Scientist: The target is an acyl carrier protein from Dysgonomonas: MENKIEDLKRFILDRLCKEEFDIDFSFNVGIEKDLGFYGDEAAELIYYYGKKFEVDTSSFNFKIYFTPEEIIIYLLRKILPCLNPKKKELTIGDLVAGIKAGRLDEEVINASKEIESI

The starting binder is: SSPAEEAARRAYYKAQRAFMRILYKFDDFAAKNGDKEKVKAFLESEIKKAEASKNKAEKRSKVEYEGYKKFLGLLNELLALLN

The predicted pose of the binder on its target:
């Protein structure tokens, strides 16, 4: 498991430019919020994460975790809150939980969130 | 793809990631402060930083320069929504 956590951090680091982050990631780091992955780039990240770590992502609800590539619609929703959809944060800790479980779905993520809240 | 194409792709996503982090700061600032003038000042500061990055990129890379131009366009649209 510790080797897989280190592999996950390297997988993410390989997708970033070195000058972006001096990186010792904590489990609280948000994939979109802190690292900025969204839209097409986030979709690629989830796809290759599933392939590299043998995680079944077929039930992952992408749309509630990541902003769509059409960012102008997102800006309007944030400025006009009555139009904003409910959104959840995906963290490095959630991805680690997916590796442990072999799948990334709401059951795995919800269990991970309870651990992170402690 | 070629090394040049990969470098362009990485620069594009770097700018997109920076934009998303700015949006989170804008959203957090607007939601917590509720003060339109503070949000405008934050955006104006970020626009100034992005203009500096754009000018620096003009001497290095047409791809990065065009990415920062797009980024600035989006920030200015966001600022306009506050008027």
């Amino acid at each position: 498991m510790e080797n897989k956590i280190e592999d996950l951090k390297r997988f993410i680091l390989d997708r970033l430019c070195k000058e972006e982050f001096d990186i010792d990631f904590s489990f609280n780091v948000g994939i979109e919020k802190d690292l900025g992955f969204y839209g097409d780039e986030a979709a690629e990240l989830i796809y290759y994460y599933g392939k590299k770590f043998e995680v079944d992502t077929s039930s992952f609800n992408f749309k509630i975790y990541f902003t769509p590539e059409e960012i102008i619609i997102y800006l309007l929703r944030k400025i006009l809150p009555c139009l904003n959809p409910k959104k959840k944060e995906l963290t490095i800790g959630d991805l680690v939980a997916g590796i442990k479980a072999g799948r990334l779905d709401e059951e795995v993520i919800n269990a991970s969130k309870e651990i992170e809240s402690i | 793809s070629s090394p040049a194409e990969e470098a362009a792709r990485r620069a594009y996503y770097k700018a997109q990631r920076a934009f998303m982090r700015i949006l989170y700061k804008f959203d957090d600032f607007a939601a917590k402060n509720g003060d339109k003038e503070k949000v405008k000042a934050f955006l104006e500061s970020e626009i100034k930083k992005a203009e500096a990055s754009k000018n620096k990129a003009e001497k290095r890379s047409k791809v990065e320069y065009e990415g920062y131009k797009k980024f600035l366009g989006l920030l200015n649209e966001l600022l306009a929504l506050l008027n």

Where do they meet?

Colleague: The binder's first helix lies across a largely acidic target surface that includes Glu19, Glu20, Glu32 and Glu41. Its third helix meets a greasier stretch around target Ile71 and Leu75. Every structure and binding outcome here is computed, not measured. Each trial is compared with the reference, the best design so far.

Scientist: Is the effect of M20I on affinity positive, negative or null?

Colleague: Essentially null in the prediction, so the reference stays. Binder Met20, in the first helix, rests against target Glu32, Gly36, Tyr38 and Thr67. Isoleucine keeps all but Thr67 and is similarly hydrophobic, which probably suffices.

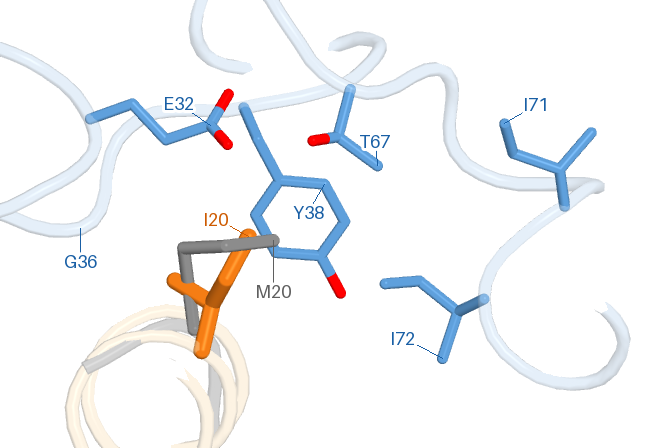
M20I beside target Glu32, Gly36, Tyr38 and Thr67, with the old side chain gray, the new one orange and target residues blue. The close-ups each come from a single predicted structure, whose polar contacts are dashed; the discussion ignores those that don't recur across predictions.

Scientist: Do R17S, F19A and R21L together weaken binding?

Colleague: Yes, greatly, the prediction says, leaving no reliable pose. In the reference's first helix, Arg17 forms salt bridges with target Glu20 and Glu41, Arg21 pairs with target Glu20, and Phe19 touches target Ile71. Losing positive charge against an acidic surface is a plausible cause, but the changes can't be separated.

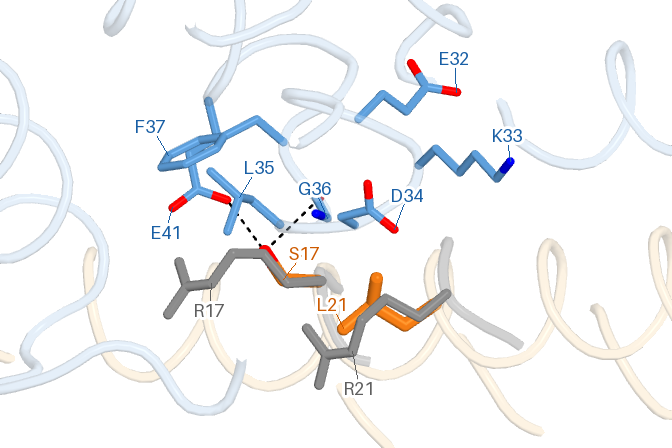
R17S and R21L near target Asp34, Gly36, Phe37 and Glu41.

Scientist: Does R21V alone raise, lower or preserve binding?

Colleague: It lowers predicted binding. Arginine reaches target Glu20 and lies against target Phe21 and Asp34, whereas valine only grazes target Lys33 through Gly36. Binder Lys14 also loses its salt bridge to target Glu19. Length and charge both seem useful at position 21.

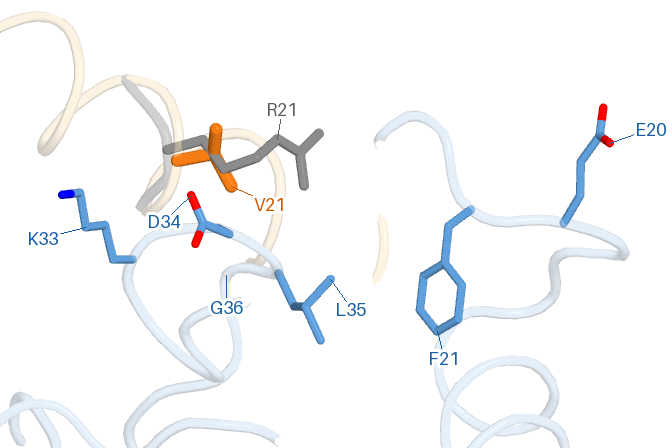
R21V with target Glu20, Phe21 and Asp34.

Scientist: Should R21W count as a downgrade from the reference?

Colleague: Yes, a large predicted downgrade, with no dependable placement. Tryptophan is big, but it is rigid and can't form the salt bridge to target Glu20. Bulk is apparently no substitute for a flexible, positive side chain.

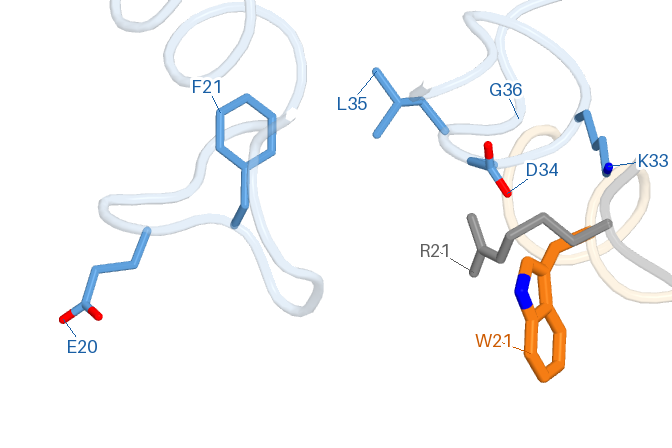
R21W with target Glu20, Phe21 and Asp34.

Scientist: With K14E, should we expect the binder to improve?

Colleague: No, expect a decline, and the pose becomes uncertain. Lys14, in the first helix, lies against target Cys17 and Glu20 and pairs with target Glu19. Glutamate likely turns that attraction into repulsion.

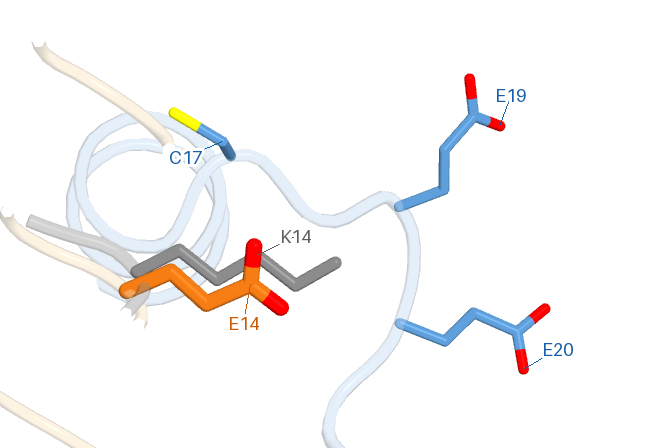
K14E beside target Cys17, Glu19 and Glu20.

Scientist: Is the version with K14N, R17L and M20D a better binder than the reference?

Colleague: No, it's predicted to be far poorer, without a trustworthy pose. It removes the charges that pair with target Glu19, Glu20 and Glu41, and puts an acid where methionine touches target Glu32. Any of these could contribute.

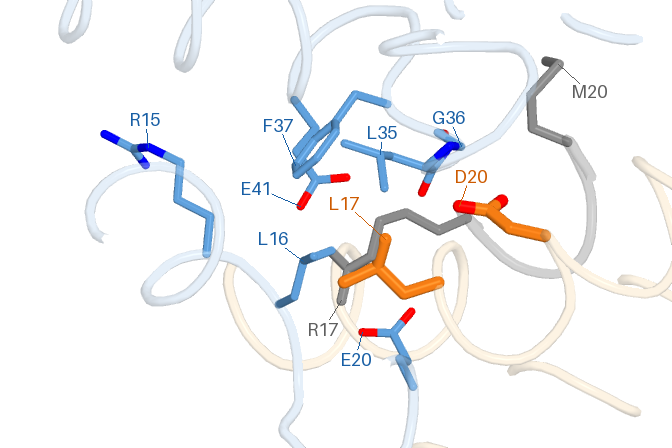
R17L and M20D, laid onto the earlier design's pose, near target Glu20, Gly36 and Glu41.

Scientist: What about M20P: positive, negative or null?

Colleague: Strongly negative in the prediction, and no clear pose emerges. Proline lacks the backbone hydrogen a helix needs, so it probably distorts the first helix as well as giving up methionine's reach toward target Tyr38 and Thr67.

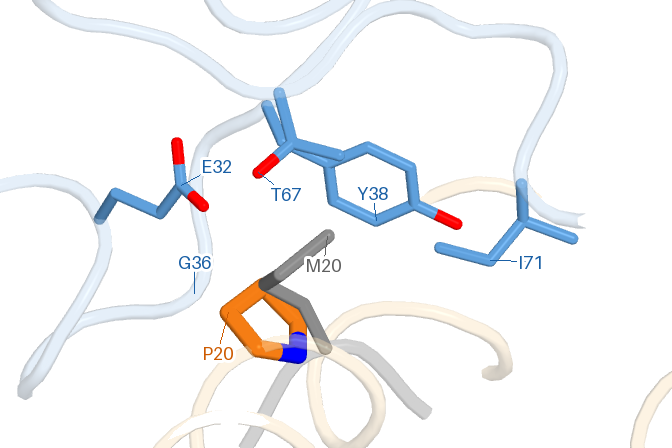
M20P with target Glu32, Gly36, Tyr38 and Thr67.

Scientist: Does combining R9L, Y12N and M20L weaken binding?

Colleague: Yes, sharply, by prediction, and the placement is unreliable. Early in the first helix, Arg9 pairs with target Glu44, while Tyr12 merely brushes target Glu69. Leucine at 20 looks mild, given that isoleucine is tolerated, so the lost salt bridge is a suspect, though this trial can't single it out.

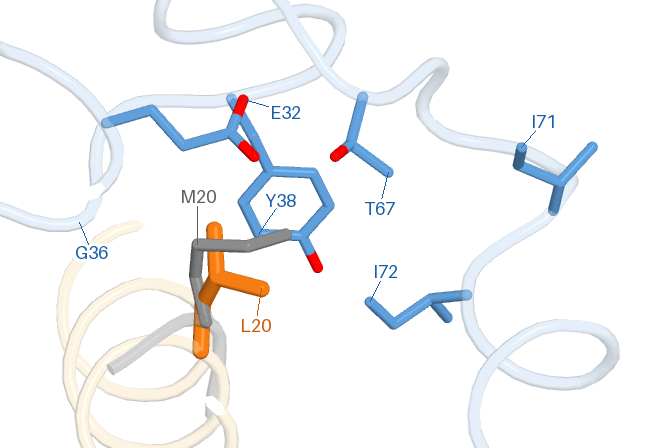
M20L with target Glu32, Gly36, Tyr38 and Thr67.

Scientist: Do Q16E, Y24M and F26L raise, lower or preserve binding?

Colleague: They lower it, as modelled, leaving the pose in doubt. All sit in the first helix. Gln16 hydrogen-bonds to target Tyr38, Tyr24 does so to target Glu32, and Phe26 has no consistent partner. Methionine can't replace tyrosine's hydrogen bond, and glutamate adds negative charge, so both may cost something.

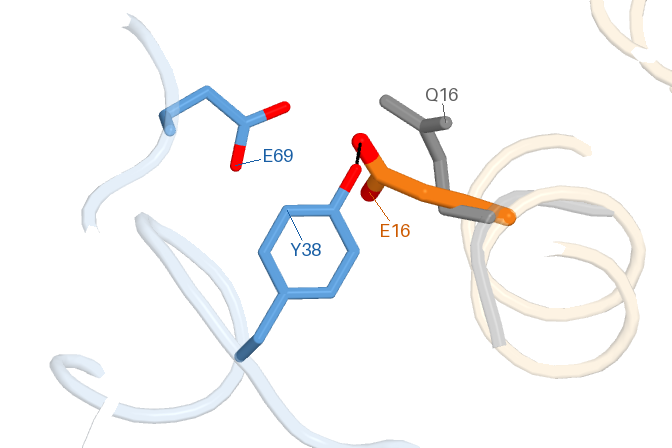
Q16E with target Tyr38 and Glu69.

Scientist: Would M20Y be a downgrade?

Colleague: Yes, a severe one in the prediction, with no convincing pose. Methionine fits among target Glu32, Gly36, Tyr38 and Thr67, and a stiff aromatic ring may crowd that space.

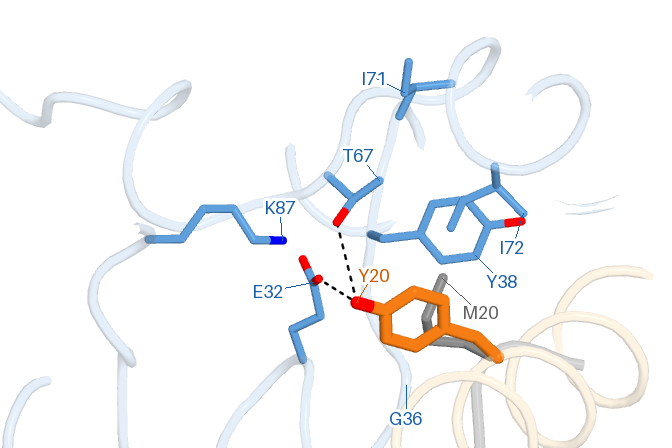
M20Y with target Glu32, Gly36, Tyr38 and Thr67.

Scientist: If we introduce Y24H, D27W and A50L, should we expect improvement?

Colleague: Yes, a large improvement is expected, and this becomes the reference. His24 keeps tyrosine's hydrogen bond to target Glu32 and its contact with target Lys33. Further along the first helix, position 27 trades a salt bridge with target Lys78 for tryptophan resting on target Leu83. Binder Asp28 gains a salt bridge to target Lys33. Leu50, in the second helix, makes no lasting target contact. The new hydrophobic packing is an appealing explanation, but no change is tested alone.

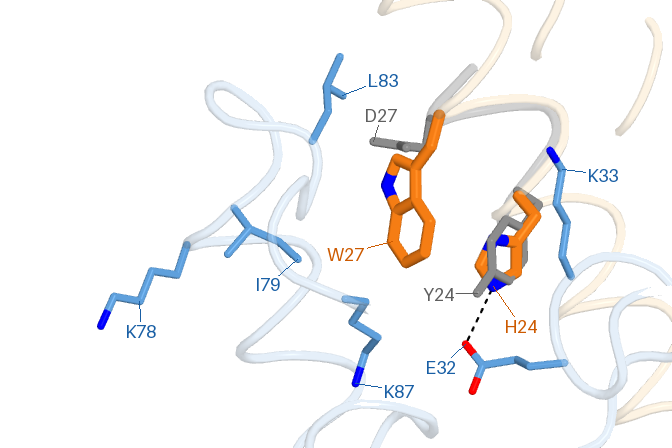
Y24H and D27W with target Glu32, Lys33, Lys78 and Leu83.

Scientist: Is the variant with R17F, F19Y and E77H better than this new reference?

Colleague: No, it's computed to be much poorer, with no settled pose. In the reference, Arg17 still bridges target Glu20 and Glu41, Phe19 touches target Ile72, and Glu77, in the third helix, pairs with target Arg77. The changes remove both charged partners and add a hydroxyl at a greasy contact, so the cause may be shared.

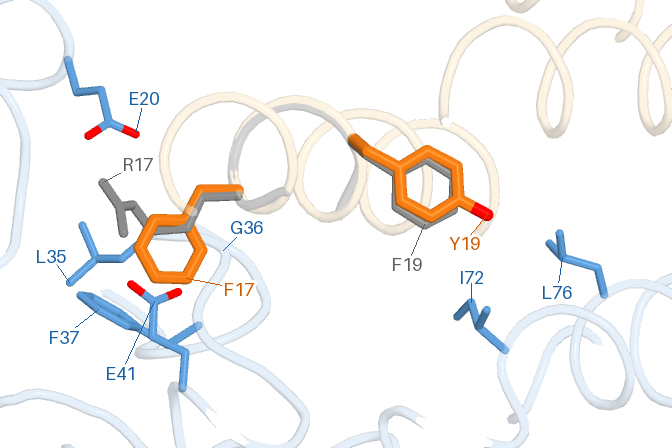
R17F and F19Y, laid onto the earlier design's pose, near target Glu20, Glu41 and Ile72.

Scientist: Is the combined effect of K14R, R17D and L82Q positive, negative or null?

Colleague: Very negative, the prediction says, and the pose is unresolved. Position 14 stays positive, but aspartate at 17 would face target Glu20 and Glu41, probably repelling them. Glutamine also replaces a third-helix leucine that touches target Leu80.

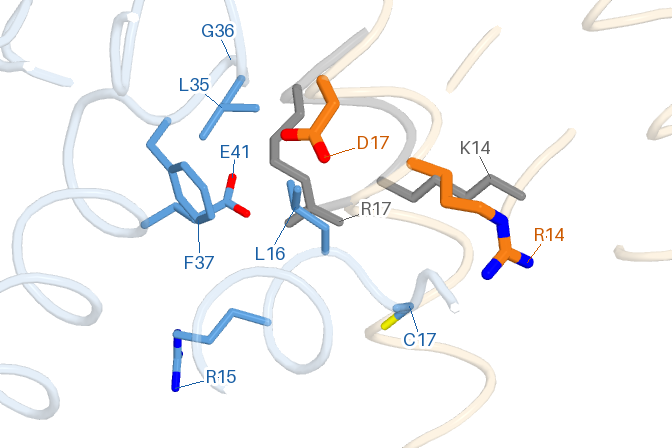
R17D and K14R near target Cys17, Phe37 and Glu41.

Scientist: Do Q16K, H24Y and K49E weaken binding?

Colleague: Yes, they're predicted to. Yet Lys16 gains a salt bridge to target Glu69 and a hydrogen bond to the backbone of target Tyr38. Tyr24 keeps histidine's contacts, and position 49, in the second helix, has no stable partner either way. Binder Lys14 does lose target Cys17 and its salt bridge to target Glu19, but the contacts don't fully explain the decline.

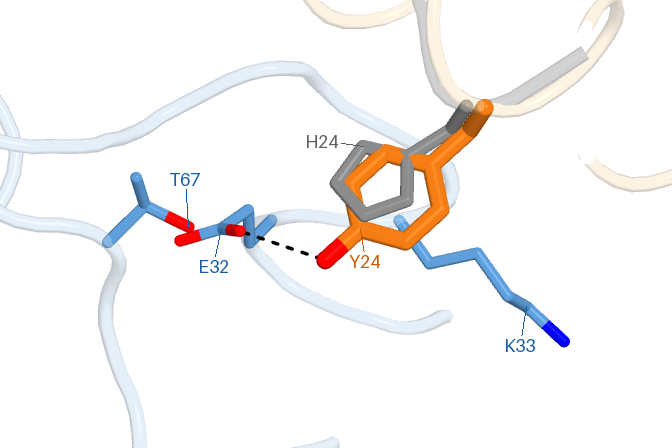
H24Y with target Glu32, Lys33 and Thr67.

Scientist: Does Q16E by itself raise, lower or preserve binding?

Colleague: It lowers modelled binding. Glutamate keeps glutamine's contact with target Tyr38 and even adds a hydrogen bond, but it sits close to the like charge of target Glu69. Repulsion may outweigh that bond. Still, the variant with lysine here also falls short, so charge may not be the whole story.

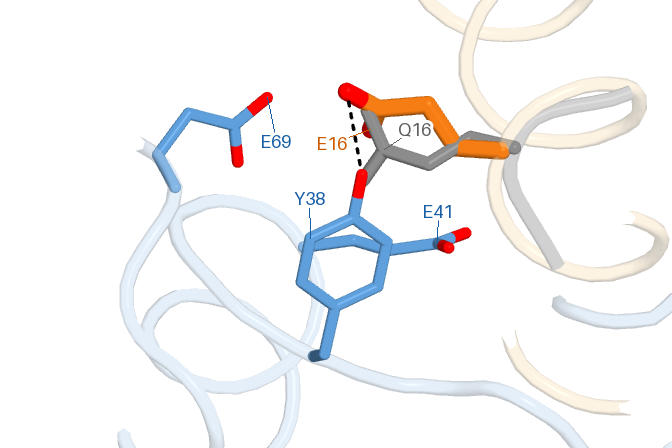
Q16E with target Tyr38, Glu41 and Glu69.

Scientist: Should the variant with Y13F, R17L and L74E be considered a downgrade?

Colleague: Yes, a steep predicted downgrade, with no credible pose. Tyr13, in the first helix, lies against target Glu41 and loses its hydroxyl, while position 17 loses its salt-bridging charge. In the third helix, an acid replaces the leucine touching target Ile73. Every variant lacking Arg17 so far fares very badly, though each carries other changes too.

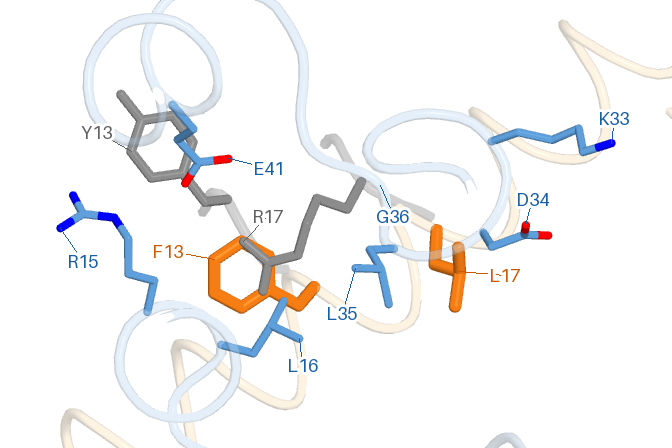
R17L and Y13F near target Leu16, Gly36 and Glu41.

Scientist: And with L81K, should we expect the binder to improve?

Colleague: Yes, a large gain is expected, and it becomes the reference. Leu81, near the end of the third helix, touches target Arg77 and Leu80. Lysine instead lies along target Leu76 and Pro81 and hydrogen-bonds to the backbone of target Leu76 and Lys78, plausibly capping the end of a target helix. Binder Phe26 also gains target Cys82, and Trp27 gains target Leu75 and a hydrogen bond to the backbone of target Pro81. The whole patch seems to fit more closely.

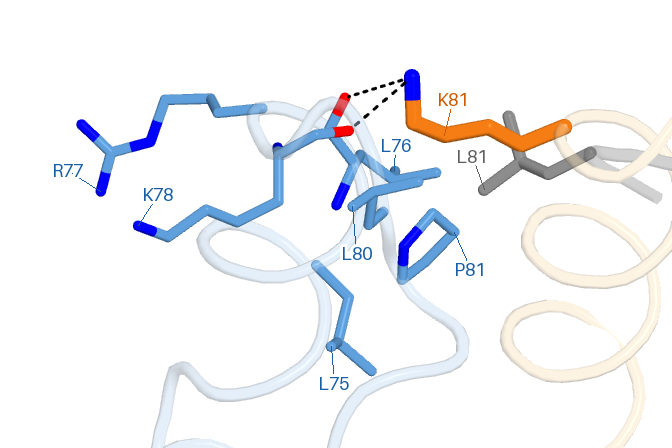
L81K with target Leu76, Arg77, Lys78, Leu80 and Pro81.

Scientist: Which design is best overall?

Colleague: That one, carrying Y24H, D27W, A50L and L81K. It is predicted to bind far better than the start, with a confidently modelled interface.

Its sequence is: SSPAEEAARRAYYKAQRAFMRILHKFWDFAAKNGDKEKVKAFLESEIKKLEASKNKAEKRSKVEYEGYKKFLGLLNELLAKLN

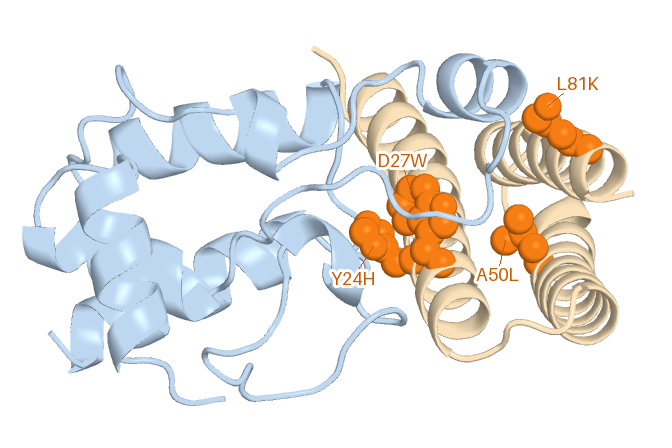
The whole final complex, with the target pale blue, the binder pale orange and side chains that differ from the start as orange spheres.

Scientist: So what does this target want from a binder?

Colleague: The predictions favor long, positive side chains along the first helix: Arg9 for target Glu44, Lys14 for target Glu19, Arg17 for target Glu20 and Glu41, and Arg21 for target Glu20. Single changes support Lys14 and Arg21, while the case for Arg9 and Arg17 rests on contacts and combined changes. They also favor neutral glutamine at 16, methionine or isoleucine at 20, and a hydrogen-bond donor such as histidine at 24 for target Glu32.

At the greasier end, the best model has Phe19 and Leu23 against target Ile71, and Trp27 spread over target Ile71, Leu75 and Cys82 through Pro85. Lys81, reaching the target's backbone, is the one gain traced to a single change.

The predictions argue against acids at 14 or 16, proline or tyrosine at 20, valine or tryptophan at 21, and giving up Arg17.